# Reviewing a minibinder against a YwqK family antitoxin

The binder covered a surface made mostly of β-strands on the YwqK family antitoxin from Eikenella corrodens. That surface mixed hydrophobic patches with charged side chains and took in an exposed strand edge and nearby loops. The starting design, 65 residues long, laid two helices across the strands and paired its C-terminal segment with the edge.

Target sequence: MEKQHARILPPLPAGLPDGKYRWSPGGDRQVVIKNGRPLQLEIFHPNGRVRTRHSYNAQGEIEGWSHGYLSDGTLRLRLLYRNGTVTRLQTYNRAGRLEKDEIIDCAARTRTPVAVRPDGAKP

Starting design: QISEEDFEEAQEFMNRLFIYGAFDDYDLIEEFFRNPEVAVRFLRRVGPKELFSSLSLEPSNLEPV

Here is the predicted structure of the unmutated complex.
Amino acid sequence: MEKQHARILPPLPAGLPDGKYRWSPGGDRQVVIKNGRPLQLEIFHPNGRVRTRHSYNAQGEIEGWSHGYLSDGTLRLRLLYRNGTVTRLQTYNRAGRLEKDEIIDCAARTRTPVAVRPDGAKP
Amino acid sequence: QISEEDFEEAQEFMNRLFIYGAFDDYDLIEEFFRNPEVAVRFLRRVGPKELFSSLSLEPSNLEPV
Repeated sequence: MEKQHARILPPLPAGLPDGKYRWSPGGDRQVVIKNGRPLQLEIFHPNGRVRTRHSYNAQGEIEGWSHGYLSDGTLRLRLLYRNGTVTRLQTYNRAGRLEKDEIIDCAARTRTPVAVRPDGAKP
Repeated sequence: QISEEDFEEAQEFMNRLFIYGAFDDYDLIEEFFRNPEVAVRFLRRVGPKELFSSLSLEPSNLEPV
């Protein structure tokens, strides 16, 4: 069963030195390379602020929290990835407080609400 | 109602929208992740090949920052 989940990334040139690289023309996407592998991908809003940010594991799959920001810099949502598969969705209100937190089981096709603390301060 | 193939395609679609930032409507992205059937219907209406090609993944020039 082949999945084209969150690991899709254009093939990278072999032997890239460690560092930060940006796609051109446009310049709206940037990748951090270490030991020939991607570590982080950022996509920018036209105003230059981060729109999304993602991390990769050693297998080249999205791993850990991915962040989605509004153009004013406000965190709008986070998705937790495990080896390219989303496992949790957190959404934030305009005050920056956690509004909803759901565990996602893609194989079972279920979502399980997690109680959100009254102050909404912690993800 | 939703075949496994449709569900998997919808998941790839939702991830590509979010990860590659081609779509600035986070309310819609959230809705798709919560309601995969909505995403499947959207994909059927738009056509996955046309939509995925508009989320271009071709590296053109990768330059040091």

All structures and binding effects described here were inferred by computation, and none was observed in an experiment. Each candidate was made from the running best and compared with it.

## 1. N61P and L62P

With N61P and L62P in the binder's C-terminal strand, predicted binding was unchanged. Asn61 had paired backbones with target Ser24, a bond that Pro61 did not keep. Pro62 retained leucine's packing on target Tyr21 and Trp23 and reached Leu12 and Pro13. Proline has no backbone NH and usually suits strand pairing poorly, but the new packing may have compensated. The starting design remained the running best.

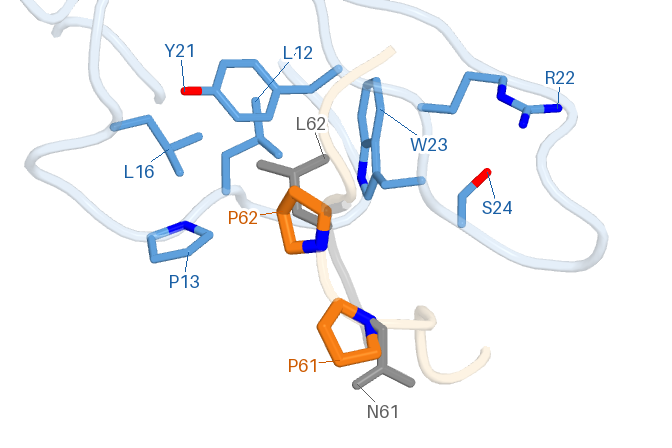
L62P and N61P near target Tyr21, Trp23 and Ser24, with old side chains in gray, new ones in orange and target residues in blue. Each close-up shows one of several predicted models, with close polar atoms joined by dashes; the text goes by what most predictions agree on, which may be fewer bonds.

## 2. Y26F

Y26F, in the second helix, improved predicted binding. Tyr26 had hydrogen-bonded to the backbone of target Arg51 and packed on Gly68, Arg76 and Leu77. Phe26 gave up the bond, kept the packing and extended it to Arg51, Thr52 and Tyr69. Removing the hydroxyl plausibly let the ring settle more fully against the sheet. This candidate became the running best.

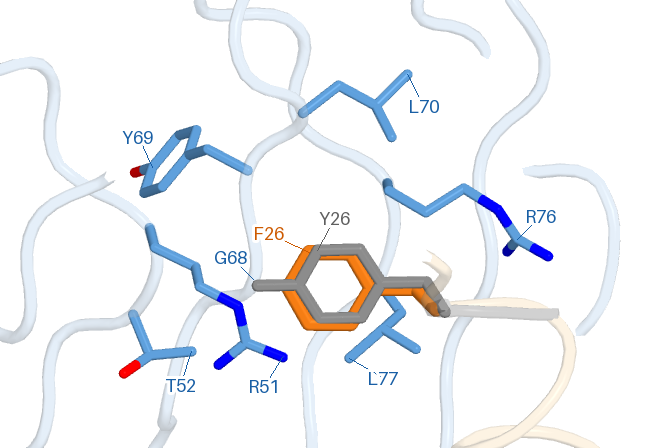
Y26F among target Arg51, Thr52, Gly68, Tyr69, Arg76 and Leu77.

## 3. P59I

The swap P59I, in the loop before the binder's strand, made no real difference to predicted binding. Isoleucine rested on target Pro10 as proline had, suggesting that either nonpolar side chain could fill the role. Pro59 stayed.

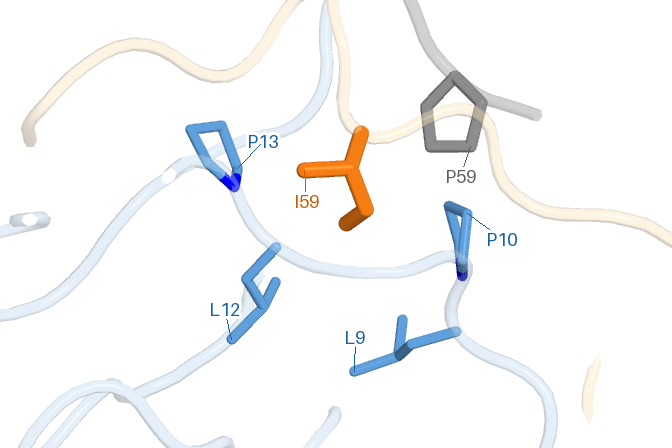
P59I near target Pro10 and Leu12, with the old binder laid onto the new pose.

## 4. A22K and S60L

Combining A22K and S60L put this candidate ahead in the prediction. Ala22, in the loop between the helices, had lacked a steady partner, whereas Lys22 formed a salt bridge with target Asp28. In the strand, Ser60 had only grazed the target, and Leu60 packed on its Trp23 and Ser24. Either the charge pair or the added nonpolar cover could have helped. Both swaps entered the running best.

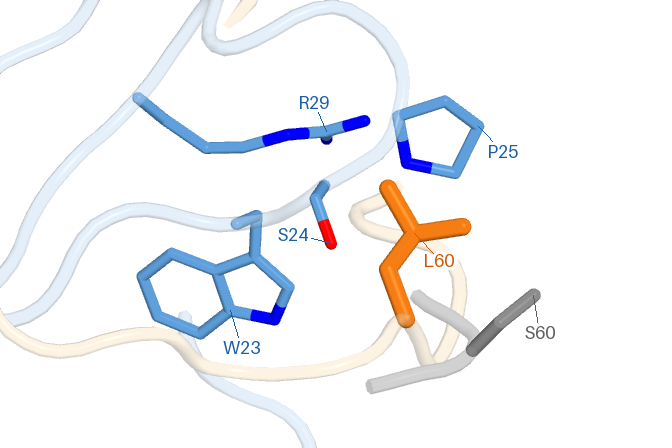
S60L beside target Trp23, Ser24 and Pro25.

## 5. F18T and R34Y

F18T with R34Y sharply reduced predicted binding. In the first helix, Phe18 had covered target Thr52, His54, Ser66, His67, Gly68, Leu79 and Tyr81. In the second, Arg34 had formed a salt bridge with target Glu102. The candidate could not be placed reliably on the target, so its contacts were unknown. Threonine is too small to replace the ring and tyrosine lacks arginine's charge, so either swap could have been responsible. Neither was kept.

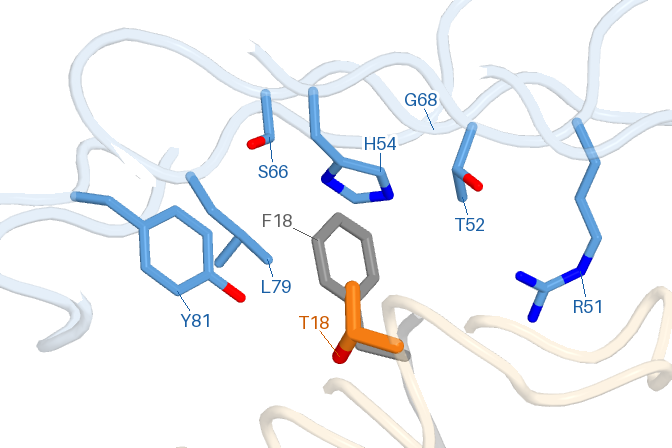
F18T at the site formed by target Thr52, His54, Ser66, Gly68, Leu79 and Tyr81.

## 6. Q11R and F33V

Predicted binding held steady with Q11R and F33V. Arg11, in the first helix, packed on target Cys106 as glutamine had. In the second helix, Phe33 had contacted target Leu79 and Val86, while Val33 kept Leu79 and met Leu89 and Ile104 instead. This greasy patch apparently accepted more than one nonpolar shape. The running best was retained.

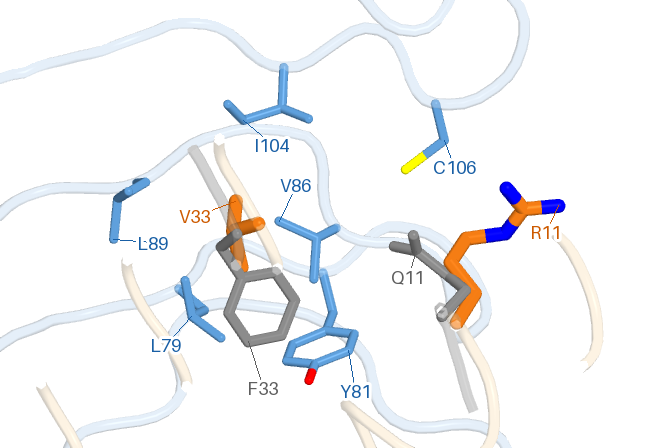
F33V and Q11R near target Leu79, Val86, Leu89, Ile104 and Cys106.

## 7. F26H and E63Y

The candidate carrying F26H and E63Y came out behind in the prediction. His26 lost phenylalanine's packing on target Thr52, Tyr69 and Leu70. In the strand, Tyr63 preserved the backbone pairing with target Arg22 and added packing on Arg22 and Trp23, but lost glutamate's hydrogen bond to Ser24. A cost from the more polar ring at 26 would fit the earlier tyrosine result, though the swap at 63 could also have contributed. Both were dropped.

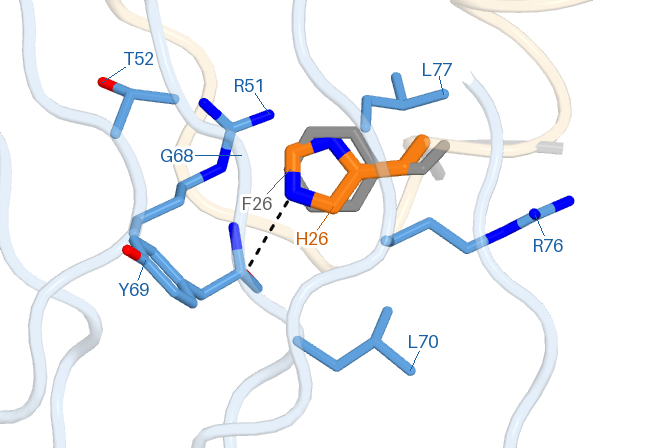
F26H among target Arg51, Thr52, Tyr69, Leu70 and Leu77.

## 8. E8N and E12S

E8N and E12S, both in the first helix, left predicted binding where it was. Glu8 had made no steady contact, and Glu12 had only brushed target Gln4. Their replacements were similarly distant, with Asn8 skimming target Glu2 and Ser12 skimming His5. These positions seemed peripheral, and the swaps were not carried forward.

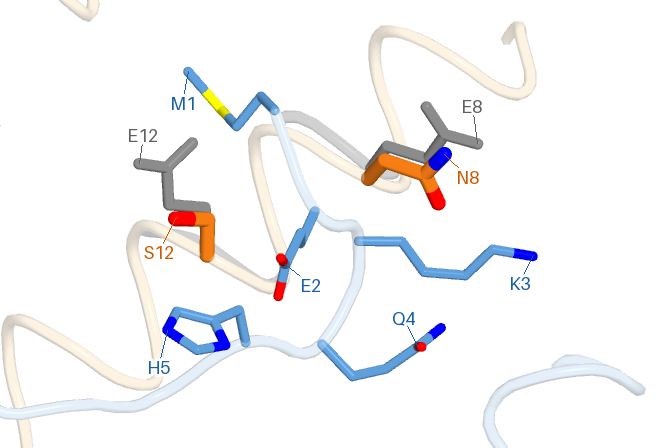
E12S and E8N near target Glu2, Gln4 and His5.

## 9. I19Y

I19Y, late in the first helix, caused a large drop in predicted binding. Ile19 had packed on target Ile8 and His54 and made a backbone hydrogen bond to Thr52. Tyr19 added packing on Ala6 and Ile62 and bonded to the Ala6 backbone, but the Thr52 bond disappeared. Neighbouring binder Phe18 also lost target His67 and Gly68. The larger ring may have nudged the helix out of its seat, outweighing the new contacts. Ile19 was kept.

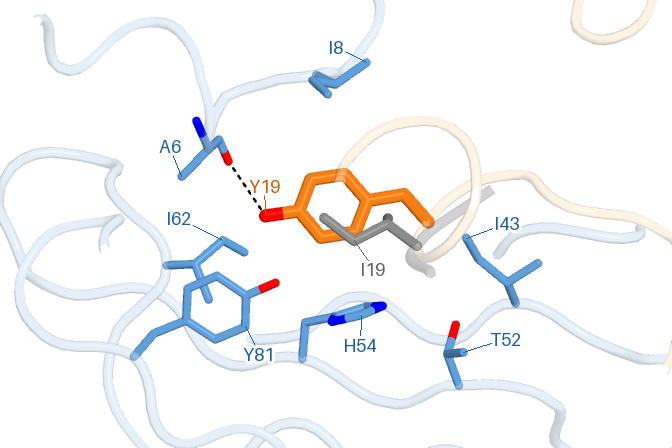
I19Y among target Ala6, Ile8, Thr52, His54 and Ile62.

## 10. E12T and R34W

Together, E12T and R34W fell far behind in the prediction. Thr12 packed on target His5, where glutamate had hardly engaged the surface. Trp34 kept arginine's packing and its backbone bond to target Arg111 but lost the Glu102 salt bridge, and binder Asn35 lost its own bond to Arg111.

Trp34 also removed a positive charge from beside target Lys100 and Arg111, with no net benefit. Both aromatic replacements of Arg34 came with large predicted losses, which suggested that the salt bridge mattered, although neither was tried alone. The running best stood.

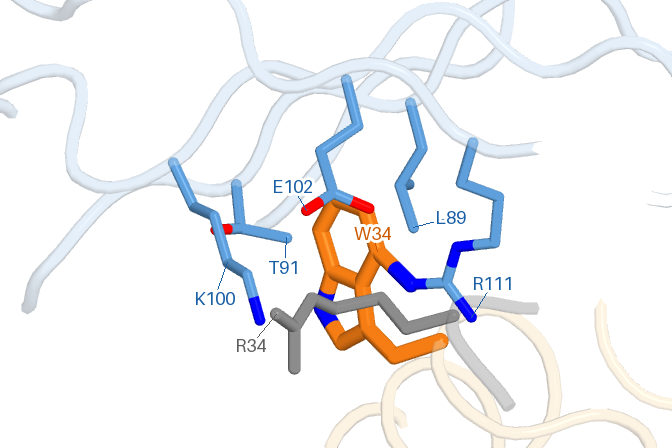
R34W beside target Leu89, Lys100, Glu102 and Arg111.

## 11. F7W and E58L

Predicted binding was unchanged by F7W and E58L. Early in the first helix, Trp7 kept phenylalanine's packing on target Arg109 and added a hydrogen bond to the Cys106 backbone. Loop residue Glu58 had lightly touched target Pro10, Trp23 and Arg29, and Leu58 found no steady partner. Neither swap was adopted.

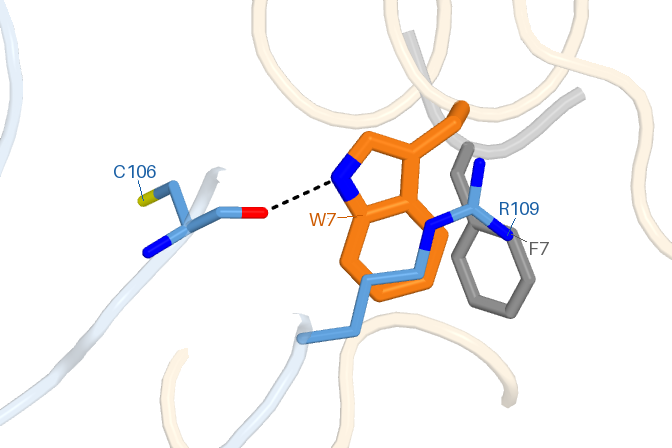
F7W next to target Cys106 and Arg109.

## 12. N35S and P64R

N35S with P64R finished level with the running best in the prediction. In the loop after the second helix, the shorter Ser35 lost asparagine's hydrogen bond to target Arg111. In the strand, Arg64 kept proline's packing on target Tyr21 and bonded to the Asp18 backbone. The loss and gain may have cancelled, or both may have been minor. The pair was set aside.

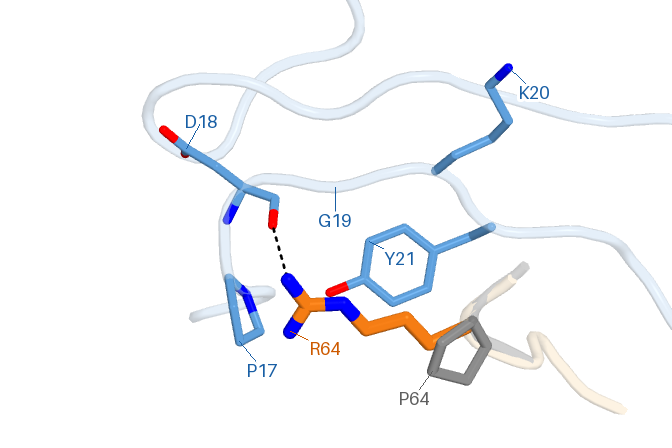
P64R near target Asp18 and Tyr21.

## 13. E12Q and N15Y

With E12Q and N15Y in the first helix, predicted binding was greatly reduced. Gln12 only skimmed the target's N-terminus. Asn15 had packed on and hydrogen-bonded to target Tyr81, but Tyr15 left that partner for His5, Thr85 and Val86, bonding to the Val86 backbone. Since position 12 had tolerated serine, the bulky ring and lost Tyr81 contact were the likelier cause, though this was not isolated. Both swaps were discarded.

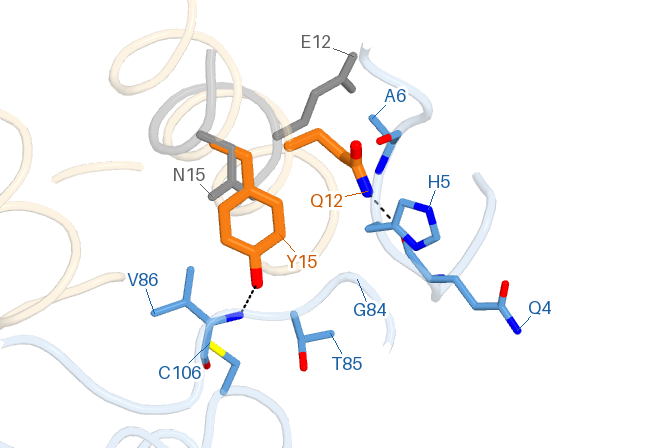
N15Y and E12Q near target Gln4, His5, Thr85 and Val86.

## 14. F7W

On its own, F7W left predicted binding unchanged. Trp7 again replaced phenylalanine against target Arg109 and bonded to the Cys106 backbone, while binder Gln11 again lost its packing on Cys106. The indole NH offered a new bond, but apparently only traded one contact for another. Phe7 remained.

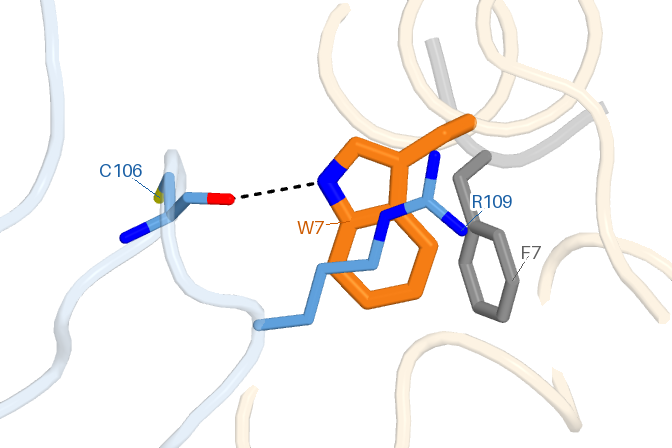
F7W with target Cys106 and Arg109.

## 15. D24Q and P64Q

Swapping in D24Q and P64Q had no appreciable effect on predicted binding. Asp24, early in the second helix, had packed on target Leu70 and Ser71 and hydrogen-bonded to Ser71. Gln24 gave these up and made a backbone bond to target Arg51, while Gln64 packed on target Tyr21 as proline had. The contacts did not explain why losing Ser71 carried no visible cost. The running best stayed in place.

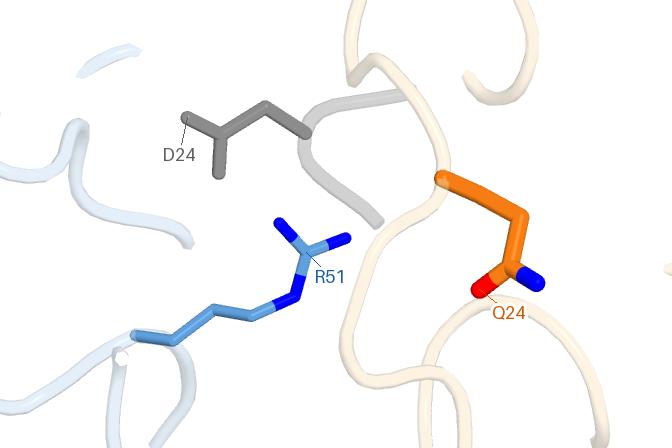
D24Q near target Arg51, with the old binder laid onto the new pose.

## 16. F23E and I29V

F23E and I29V, both in the second helix, came out ahead in the prediction. Phe23 had contributed only a backbone bond to target Arg51. Glu23 packed on target His45, Leu70 and Ser71 and hydrogen-bonded to both the side chain and backbone of Ser71. Val29 settled onto target Leu77, which isoleucine had only grazed, and binder Glu30 gained a salt bridge with target Lys100.

A carboxylate suits the hydrogen-bond donors of that loop, and the smaller valine may have let the helix sit closer, but their contributions could not be separated. This candidate became the running best.

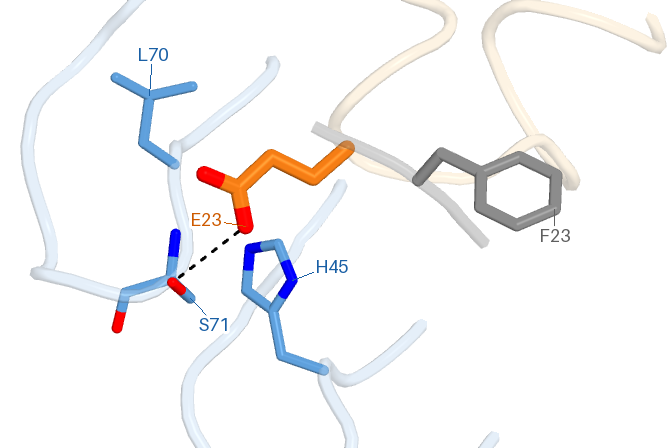
F23E against target His45, Leu70 and Ser71.

## 17. F33V and P59G

F33V paired with P59G neither raised nor lowered predicted binding. Val33 again kept target Leu79 and exchanged Val86 for Leu89 and Ile104. Gly59 lost proline's packing on target Pro10 and Trp23, but binder Leu60 picked up Trp23, perhaps making up for it. Neither swap was kept.

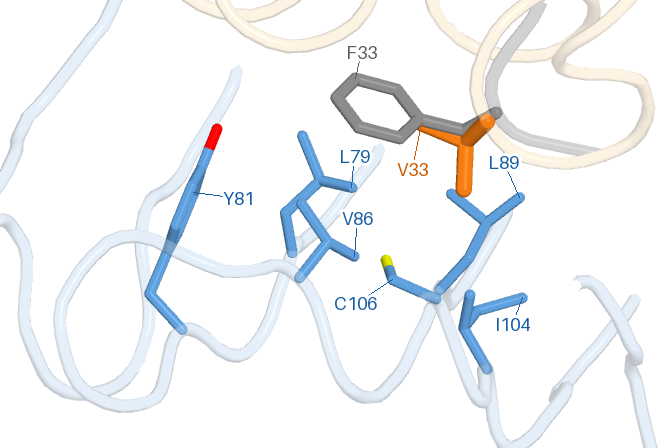
F33V near target Leu79, Val86, Leu89 and Ile104.

## The resulting design

Candidate 16 was the best overall, carrying A22K, F23E, Y26F, I29V and S60L. It came out far ahead of the starting design in the prediction, and its interface was modelled with confidence. The salt bridge from Lys22 to target Asp28 was no longer among its steady contacts.

Final design: QISEEDFEEAQEFMNRLFIYGKEDDFDLVEEFFRNPEVAVRFLRRVGPKELFSSLSLEPLNLEPV

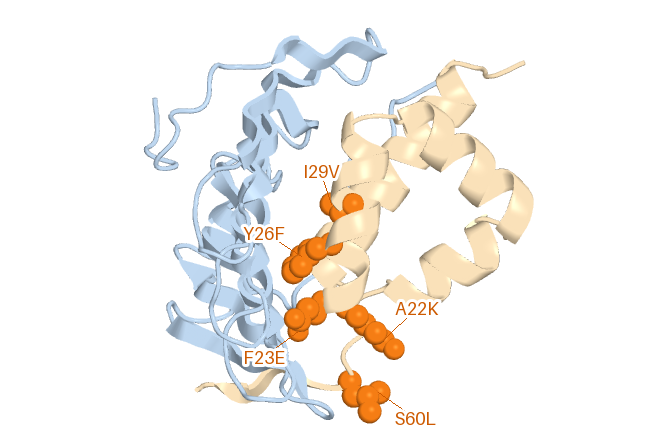
The whole final complex, with the target in pale blue, the binder in pale orange and the side chains that differ from the start as orange spheres.

## What this target wants from a binder

The predictions favored a snug nonpolar core on the sheet. Binder Phe18 covered the patch around target His54, Gly68 and Leu79, with compact Ile19 beside it against target Ile8 and His54. Phenylalanine was preferred to tyrosine at binder position 26, between target Arg51 and Leu77. Small Val29 fitted against target Leu77, and position 33 accepted phenylalanine or valine.

Around that core, the favored design matched polar partners: binder Asn15 with target Tyr81, Glu23 with Ser71, Asp27 and Glu30 with Arg76, and Arg34 with Glu102. Binder residues 60 to 65 ran along the target's edge from Lys20 to Ser24, largely through backbone pairing. Several swaps in that strand, and at binder positions 7, 8, 11, 58 and 59, were tolerated without predicted gain.

The clearest thing to avoid was tyrosine at binder position 19. Paired swaps also argued, less directly, against threonine at 18, tyrosine at 15, histidine at 26 and aromatics at 34. Throughout, the predictions favored side chains that fitted their site and preserved their neighbours' contacts over those that simply reached more of the target.